# Mutating an antibody Fv against a Uma2 family endonuclease

The surface this antibody covers, on a Uma2 family endonuclease from Oscillospiraceae, combines an arginine-bearing helix with strands that mix hydrophobic and charged side chains. Every structure and effect described here comes from comparing predicted interfaces, and none is measured.

Target: MAAPISGSCERIEGERVCLDVPTTSHQLVLAELIRQLTNFLEGKPCRAIPAPFEVCLFEKNTVVQPDITVICDKSKLNERGCKGAPEMVVEIISPGSLRHDRLVKFNLYQRAGVRELWLVDLASSSIEVFLLKDGLLLLHEVYTSKDTAKVNSLEGCYIEVNKVFM

Starting Fv: VH: QVQLKESGPGLVQPSQTLSLTCTVSGFELKYFRMNWVRQATGRGLEWMGGVAGKKFTKYNSALKSRLTITRDTSKSQVFLKMHSLQSEDTATYYCARLDPFAIYFGIGMDAWGQGTTVTVSS VL: DIQMTQSPASLSASLGETVTIECRASEDIYDGLAWYQQKPGKSPQLLIYNADELETGVPSRFSGSGSGTQYSLKINSLQSEDVASYFCQHGLNYVATFGGGTKLELK

Predicted structure:
């Protein structure tokens, strides 16, 4: 039985942009990343929240839905989502979302002051980590499935990348 | 000002190993993806491979078995080592920098070295 | 591997003419395409990235267009300094593949 799914929608500078329904591969990667993050965060103040989850980067005009949002400053949380830049964002990218994620949302996260951005590329089975320095998200490291990836925003947190892309 | 300069032996005999160095200035190498591209006389451009971060590398599948690309960010240098050279490897070898804020794979190599010509002769 | 087919392989045109160079990918490359100019004896120089965005310093008579698997580079009002070889390139999956090139000459 086919599920009648329409994806989440975002608002980018006032314009509504609706996202495609994620693939199975996308959802398996998301589930494993959330599993590892939430296991690490047990008993700790930060939260890792999967989409759908609204992040208002700029008052009412721009609301995105990152695949994973990591928030340590709970004053940014309300019942509707996150107000302002979270500490970390993860975007899981397929070829069909390349321009939106790699151009549009990257620039929004940079302007908003997101301190750590992960671009998880399904096609290449890689994770690119960008860290904010002097207003720019600069490439810090690229991980593949043979690596253990450091989560810079979470002291002592490491991701087993081989399990992410299984 | 951004500068890239390739250096290497010029003339190499078949079956030997090629070692090239790209020395860069005007930017911090650690934040950039770097590529090697070669061009045989009268032929097109062939991407050889690239390096980013501490250990990430990617290679042209046709060259992968004999090619190693590394870097030393403290010396602002990128290295190419390729063994089992043959006459088909005669080419000009370029290093190139990917756009400093590139968020697409290979969307633009915005700075190139002058190239170094390598001749493989019997 | 994604194949890039560039046409024509060579082209002759007069000053002031408009020329078009085509690049076709064997599968969708999602606008992840760049165009380069290479003058004889010189390194390639980036002209256009993301299919249609001009690199800083590139004259506006150059333009890129296309989507999916079909892309074009257009040079309006050809100048003598535009005599060069032109290459398209995609970079999906950290692999960079160049088209075969187009040699542009003056008539």
């Amino acid at each position: 039985m086919a599920a009648p799914i329409s994806g989440s929608c975002e608002r980018i500078e006032g314009e509504r942009v609706c996202l495609d329904v994620p693939t199975t591969s996308h959802q398996l990667v998301l589930a494993e990343l959330i599993r590892q993050l939430t296991n690490f965060l047990e008993g700790k103040p930060c939260r890792a929240i999967p989409a759908p989850f609204e992040v208002c980067l700029f008052e009412k005009n721009t609301v995105v839905q990152p695949d994973i949002t990591v928030i340590c400053d709970k004053s940014k949380l309300n019942e509707r989502g996150c107000k302002g830049a979270p500490e970390m964002v993860v975007e899981i990218i397929s070829p069909g979302s390349l321009r939106h994620d790699r151009l549009v949302k990257f620039n929004l996260y940079q302007r908003a002051g997101v301190r750590e951005l992960w671009l998880v590329d399904l096609a290449s089975s890689s994770i690119e980590v960008f860290l904010l320095k002097d207003g720019l998200l600069l490439l810090h490291e690229v991980y593949t499935s043979k690596d253990t990836a450091k989560v810079n925003s979470l002291e002592g947190c490491y991701i087993e990348v081989n399990k992410v892309f299984m | 000002q951004v500068q890239l300069k390739e250096s290497g032996p010029g003339l190499v005999q078949p079956s030997q190993t090629l070692s090239l160095t790209c020395t860069v200035s005007g930017f911090e190498l650690k934040y950039f993806r770097m590529n090697w591209v070669r061009q045989a006389t009268g032929r097109g451009l062939e991407w050889m491979g690239g390096v980013a971060g501490k250990k990430f590398t990617k290679y042209n599948s046709a060259l992968k078995s004999r090619l190693t690309i590394t870097r030393d960010t403290s010396k602002s240098q990128v290295f190419l080592k390729m063994h089992s050279l043959q006459s088909e490897d005669t080419a000009t070898y370029y290093c190139a920098r990917l756009d400093p804020f590139a968020i697409y794979f290979g969307i633009g190599m915005d700075a190139w070295g002058q190239g170094t010509t390598v001749t493989v002769s019997s | 591997d994604i194949q890039m087919t560039q046409s024509p392989a060579s082209l002759s045109a007069s000053l002031g003419e408009t020329v078009t160079i085509e690049c076709r990918a064997s599968e969708d490359i999602y606008d992840g395409l760049a165009w380069y100019q290479q003058k004889p004896g010189k390194s390639p120089q980036l002209l256009i990235y993301n299919a249609d965005e001009l690199e800083t310093g590139v004259p506006s008579r150059f333009s890129g267009s296309g989507s999916g698997t079909q892309y074009s580079l257009k040079i309006n009002s050809l100048q003598s300094e535009d005599v060069a070889s032109y290459f398209c390139q995609h970079g999906l999956n950290y692999v960079a593949t160049f088209g075969g090139g187009t040699k542009l000459e003056l008539k």

HC and LC mark the antibody's heavy and light chains, each numbered sequentially; residues without a prefix belong to the target. At the outset, CDR-H3 and the light chain meet the helical stretch from P95 to F106, while CDR-H1 and CDR-H2 lie over the strands. Each variant is built on the incumbent, the best design so far, and compared with it.

## 1. HC F56→I

In CDR-H2, HC F56 rests against V142 and T144, where a strand gives way to a loop. With isoleucine, predicted binding is greatly reduced, and the starting design stays. The model cannot place this variant reliably, which suggests that a branched hydrophobe is no substitute for the flat ring.

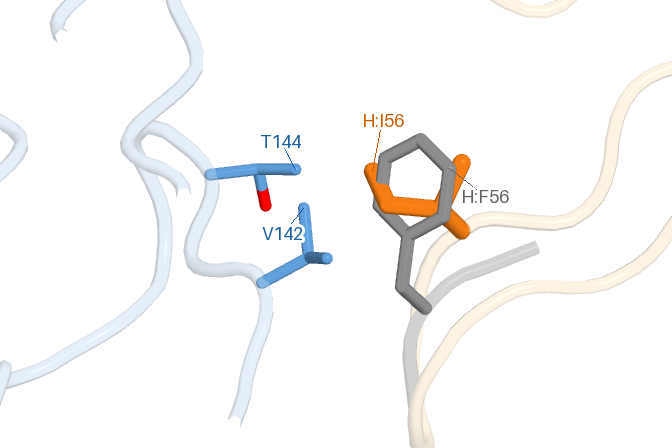
HC F56→I beside V142 and T144, with the old side chain gray, the new one orange and target residues blue. Dashes in these pictures mark polar contacts in a single prediction; the description keeps to bonds found in a majority of the models.

## 2. LC D52→E

This CDR-L2 aspartate only grazes the helix residue R99. Lengthening it leaves predicted binding essentially unchanged, so the mutation is not kept. Glutamate has the same charge and the same marginal contact, and a new touch between LC Y94 and V142 brings no evident benefit.

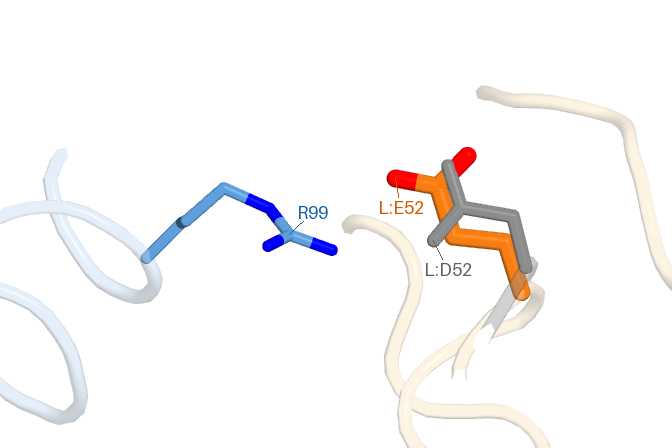
LC D52→E next to R99.

## 3. HC K54→E

HC K54, in CDR-H2, makes a backbone hydrogen bond to E141. Reversing its charge has little effect on predicted affinity, and the incumbent stands. The bond survives, probably because a main-chain interaction depends little on the side chain.

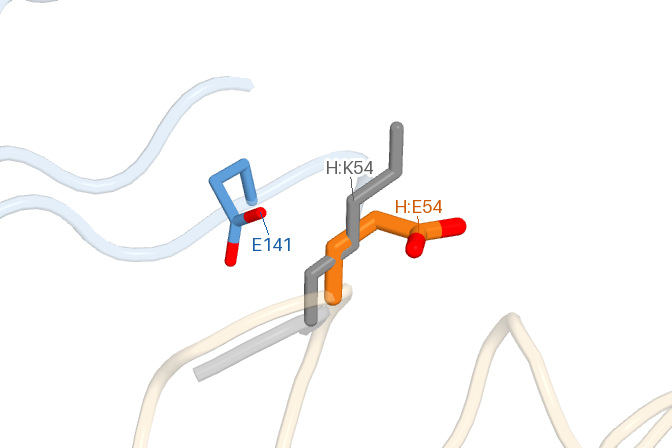
HC K54→E next to E141.

## 4. HC Y104→L

The CDR-H3 tyrosine lies against R102 and L103 on the helix. The leucine variant is about as likely to bind, by the model, and is set aside. Leucine keeps R102 and trades L103 for L98, so neither the ring nor its hydroxyl seems essential.

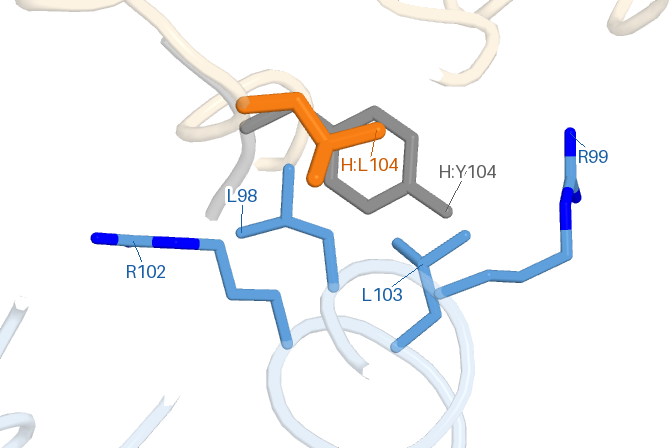
HC Y104→L among L98, R99, R102 and L103.

## 5. HC K30→R

HC K30, in CDR-H1, makes glancing contact with L139. Predicted binding is unchanged with arginine, and lysine stays. The new side chain also brushes H140, but apparently remains too peripheral to matter.

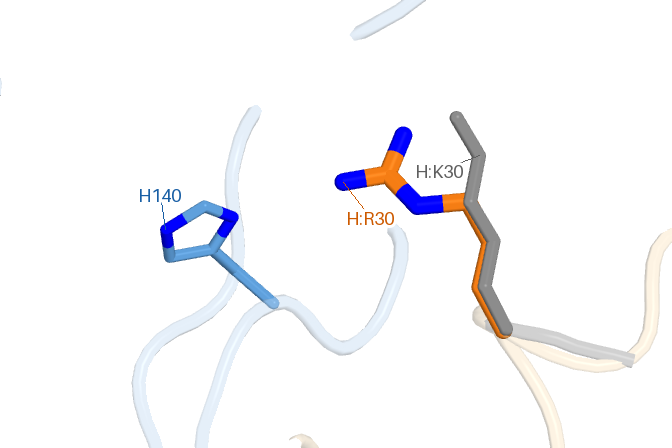
HC K30→R near H140.

## 6. HC F101→G

This CDR-H3 phenylalanine leans on L136 and L138. Removing its side chain is predicted to stabilize the complex, and the variant becomes the incumbent. Glycine holds no persistent target contact; elsewhere, LC Y94 gains V142 and LC E53 loses its salt bridge to R99. These changes do not explain the gain, though less bulk and a freer backbone may let the loop settle better.

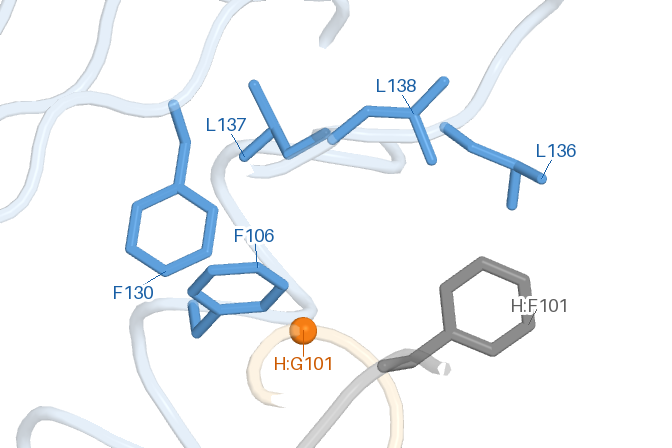
HC F101→G with F106, F130, L136, L137 and L138.

## 7. HC Y104→P

In the new incumbent, HC Y104 sits against R99 and R102. Proline leaves predicted affinity about level and is not adopted. It contacts I93 instead, while a salt bridge from HC E28 to K133 disappears. Again the tyrosine looks dispensable.

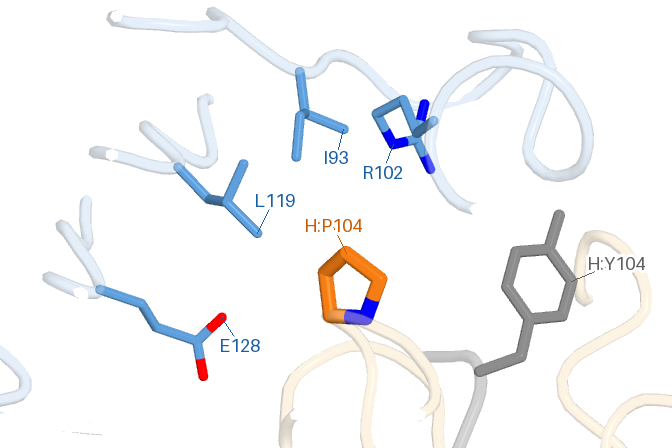
HC Y104→P with I93, R102, L119 and E128, the old binder overlaid on the new pose.

## 8. HC F56→K

Here lysine replaces the ring that covers V142 and T144. Predicted affinity decreases sharply, and phenylalanine is retained. No dependable binding arrangement emerges; a flexible, charged chain presumably cannot supply the same broad nonpolar face.

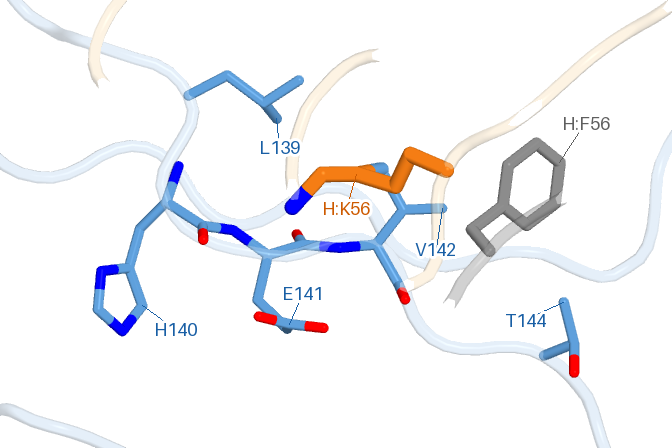
HC F56→K beside the stretch from L139 to V142, and T144.

## 9. HC F56→S

The same phenylalanine, over V142 and T144, now becomes a small polar residue. This variant is far less likely to bind, by the model, and is dropped. Its placement is also uncertain. With isoleucine, lysine and serine all faring so poorly, the aromatic ring appears to be an anchor.

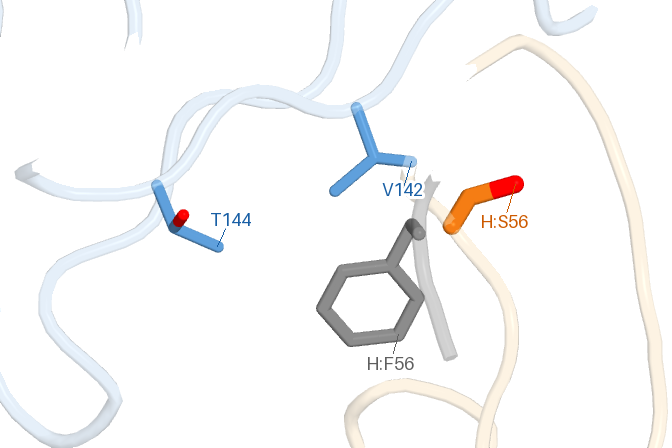
HC F56→S beside V142 and T144.

## 10. HC Y104→S

Serine takes the place of the tyrosine lying against R99 and R102. Predicted binding is improved, and the mutation is carried forward. Serine itself has no lasting contact, but HC P100 now meets F130, HC A102 meets F106, and LC N50 forms a backbone hydrogen bond with R99. A small residue may let its neighbours approach, in a way that bulkier leucine and rigid proline do not.

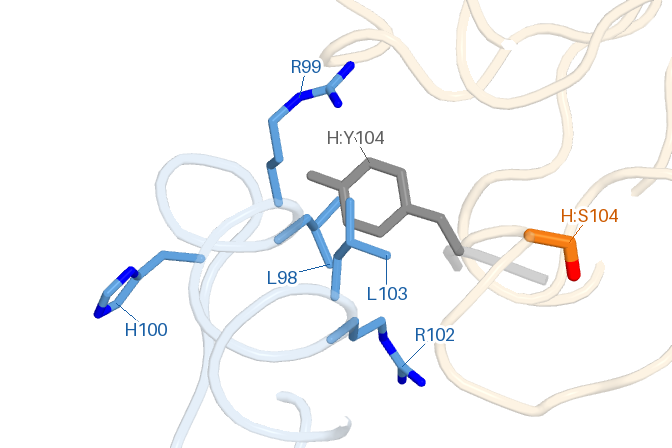
HC Y104→S with L98, R99, H100, R102 and L103.

## 11. HC P100→L

This CDR-H3 proline touches F130 and L139, a hydrophobic patch on the strands. With leucine, predicted affinity increases, giving a new incumbent. Leucine keeps both partners, while LC N93 gains a hydrogen bond to S124 and LC Y94 reaches S126. The longer nonpolar side chain probably fills the patch better, although releasing proline's backbone constraint could also contribute.

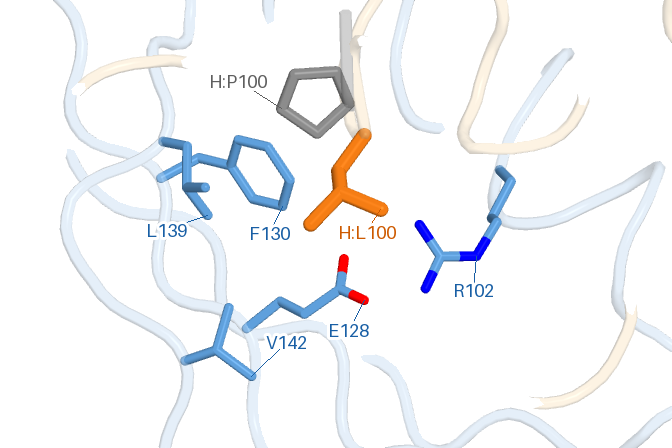
HC P100→L with R102, E128, F130, L139 and V142.

## 12. LC D52→Y

By now LC D52 forms a salt bridge with R99. Tyrosine makes no appreciable difference to predicted binding, so aspartate remains. The new residue lies along the arginine and hydrogen-bonds to it, plausibly compensating for the lost charge pair.

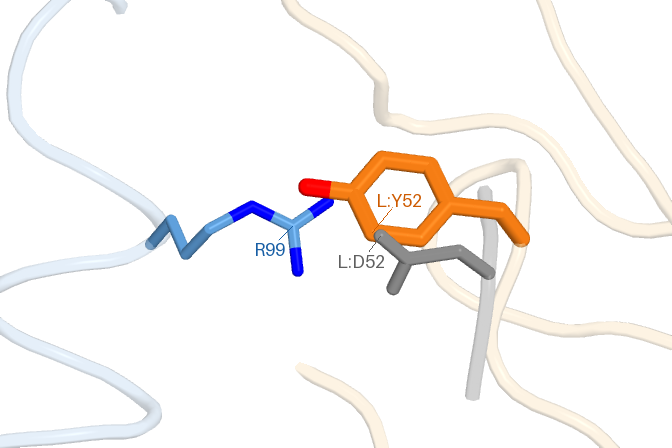
LC D52→Y next to R99.

## 13. HC G101→L

The glycine in CDR-H3 just skims F106 and F130. Leucine here is predicted to destabilize the complex severely, and glycine is kept. Leucine finds no stable partner, HC L100 loses F130 and L139, and the bond from LC N93 to S124 breaks. As with the original phenylalanine, bulk at this position seems to keep the loop from seating well.

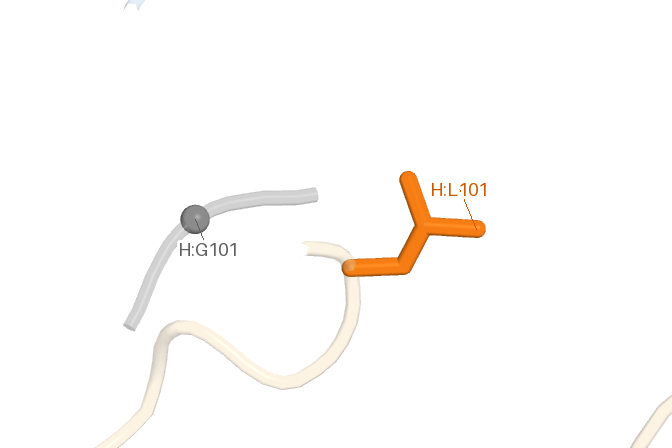
HC G101→L, with the old binder overlaid on the new pose and no target residue close enough to draw.

## 14. HC K54→R

HC K54 now rests against E141 as well as making its backbone hydrogen bond. Predicted affinity holds steady with arginine, and the incumbent is unchanged. Both interactions persist, and HC F105 picks up R99. Since glutamate was also tolerated, charge seems to count for little here.

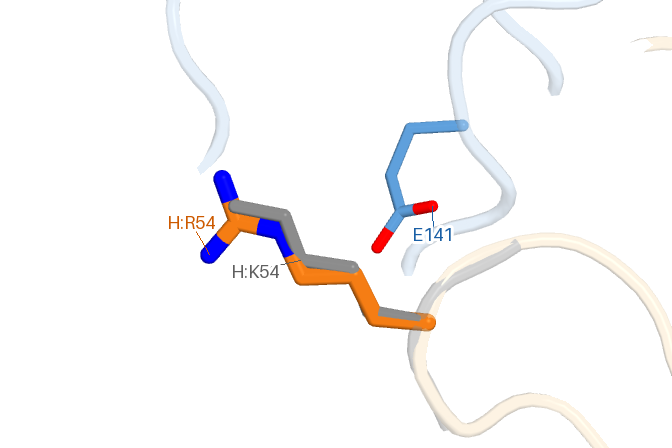
HC K54→R next to E141.

## 15. HC F105→W

In CDR-H3, HC F105 nestles among R102, L103, F106 and N107 on the helix. With tryptophan, predicted binding is reduced, and the variant is discarded. The indole sits farther back along the helix, against L98, R99 and R102, and HC L100 comes away from F130 and L139. The larger ring probably displaces the loop, a cost that new contacts from HC E28 to K133 and LC Y30 to L98 do not repay.

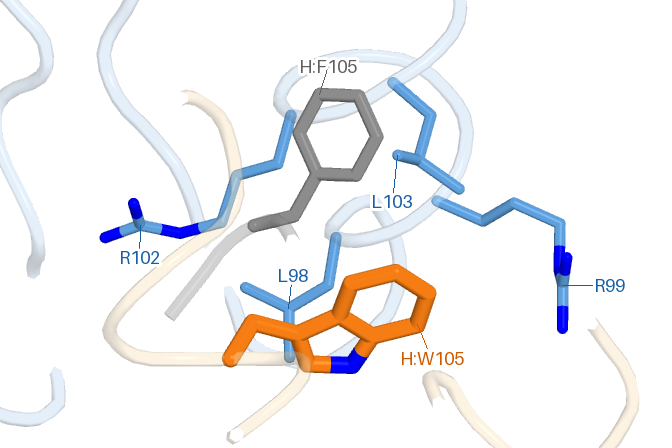
HC F105→W with L98, R99, R102 and L103, the old binder overlaid on the new pose.

## 16. LC N93→I

This CDR-L3 asparagine hydrogen-bonds to S124. Changing it to isoleucine makes the Fv much less likely to bind, by the model, so asparagine stays. Isoleucine contacts R102 instead. Its side chain cannot hydrogen-bond, and the switch of partner suggests a wider shift in how the antibody sits.

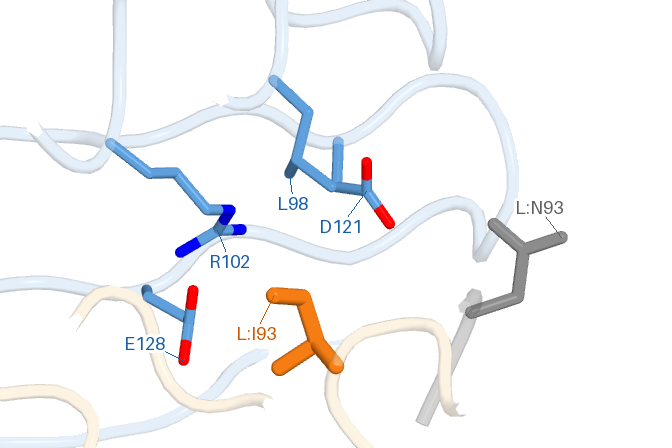
LC N93→I with L98, R102, D121 and E128, the old binder overlaid on the new pose.

## 17. LC D31→N

LC D31, in CDR-L1, forms a salt bridge with R99. Neutralizing it leaves predicted binding much the same, and the mutation is not taken up. Asparagine keeps only a faint contact, but LC D52 and LC E53 also pair with R99 in the incumbent and may cushion the loss.

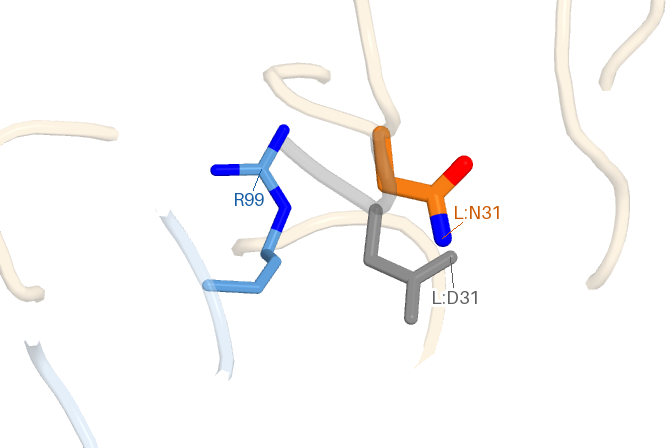
LC D31→N next to R99.

## What this target wants from a binder

The best design is variant 11, which carries HC P100→L, HC F101→G and HC Y104→S, all in CDR-H3. Its predicted binding is greatly improved over the start, and the model is confident of its interface.

Final Fv: VH: QVQLKESGPGLVQPSQTLSLTCTVSGFELKYFRMNWVRQATGRGLEWMGGVAGKKFTKYNSALKSRLTITRDTSKSQVFLKMHSLQSEDTATYYCARLDLGAISFGIGMDAWGQGTTVTVSS VL: DIQMTQSPASLSASLGETVTIECRASEDIYDGLAWYQQKPGKSPQLLIYNADELETGVPSRFSGSGSGTQYSLKINSLQSEDVASYFCQHGLNYVATFGGGTKLELK

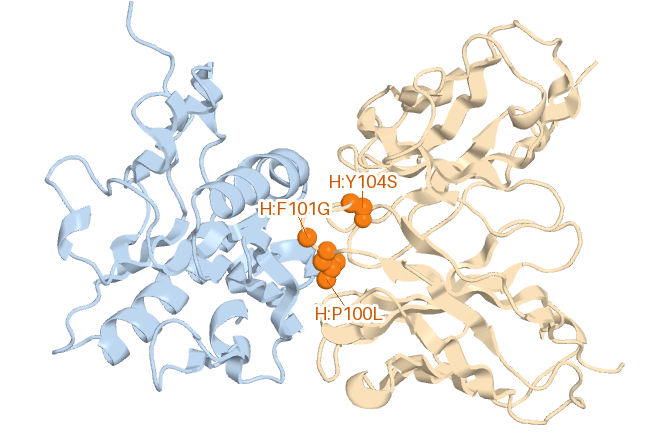
The whole final complex, with the target pale blue, the binder pale orange and side chains that differ from the start as orange spheres.

The predictions favor well-fitted nonpolar side chains at a few sites: phenylalanine at HC 56 over V142 and T144, leucine at HC 100 on F130 and L139, and phenylalanine at HC 105 against the helix. Between the latter two, they favor glycine at HC 101 and serine at HC 104, which seem to make room for their neighbours.

Among polar contacts, the model prefers asparagine at LC 93, bonded to S124. Acidic light-chain residues surround R99, though either LC D31 or LC D52 can give up its charge at little predicted cost, and HC 54 accepts either charge. The bonds from LC Y94 to S126 and E128, HC Y31 to K133 and HC K55 to D147 also feature in the modelled interface, but their importance is untested.

The changes to avoid, on these predictions, are removing the ring at HC 56, adding bulk at HC 101, enlarging HC 105 to tryptophan and putting a branched hydrophobe at LC 93.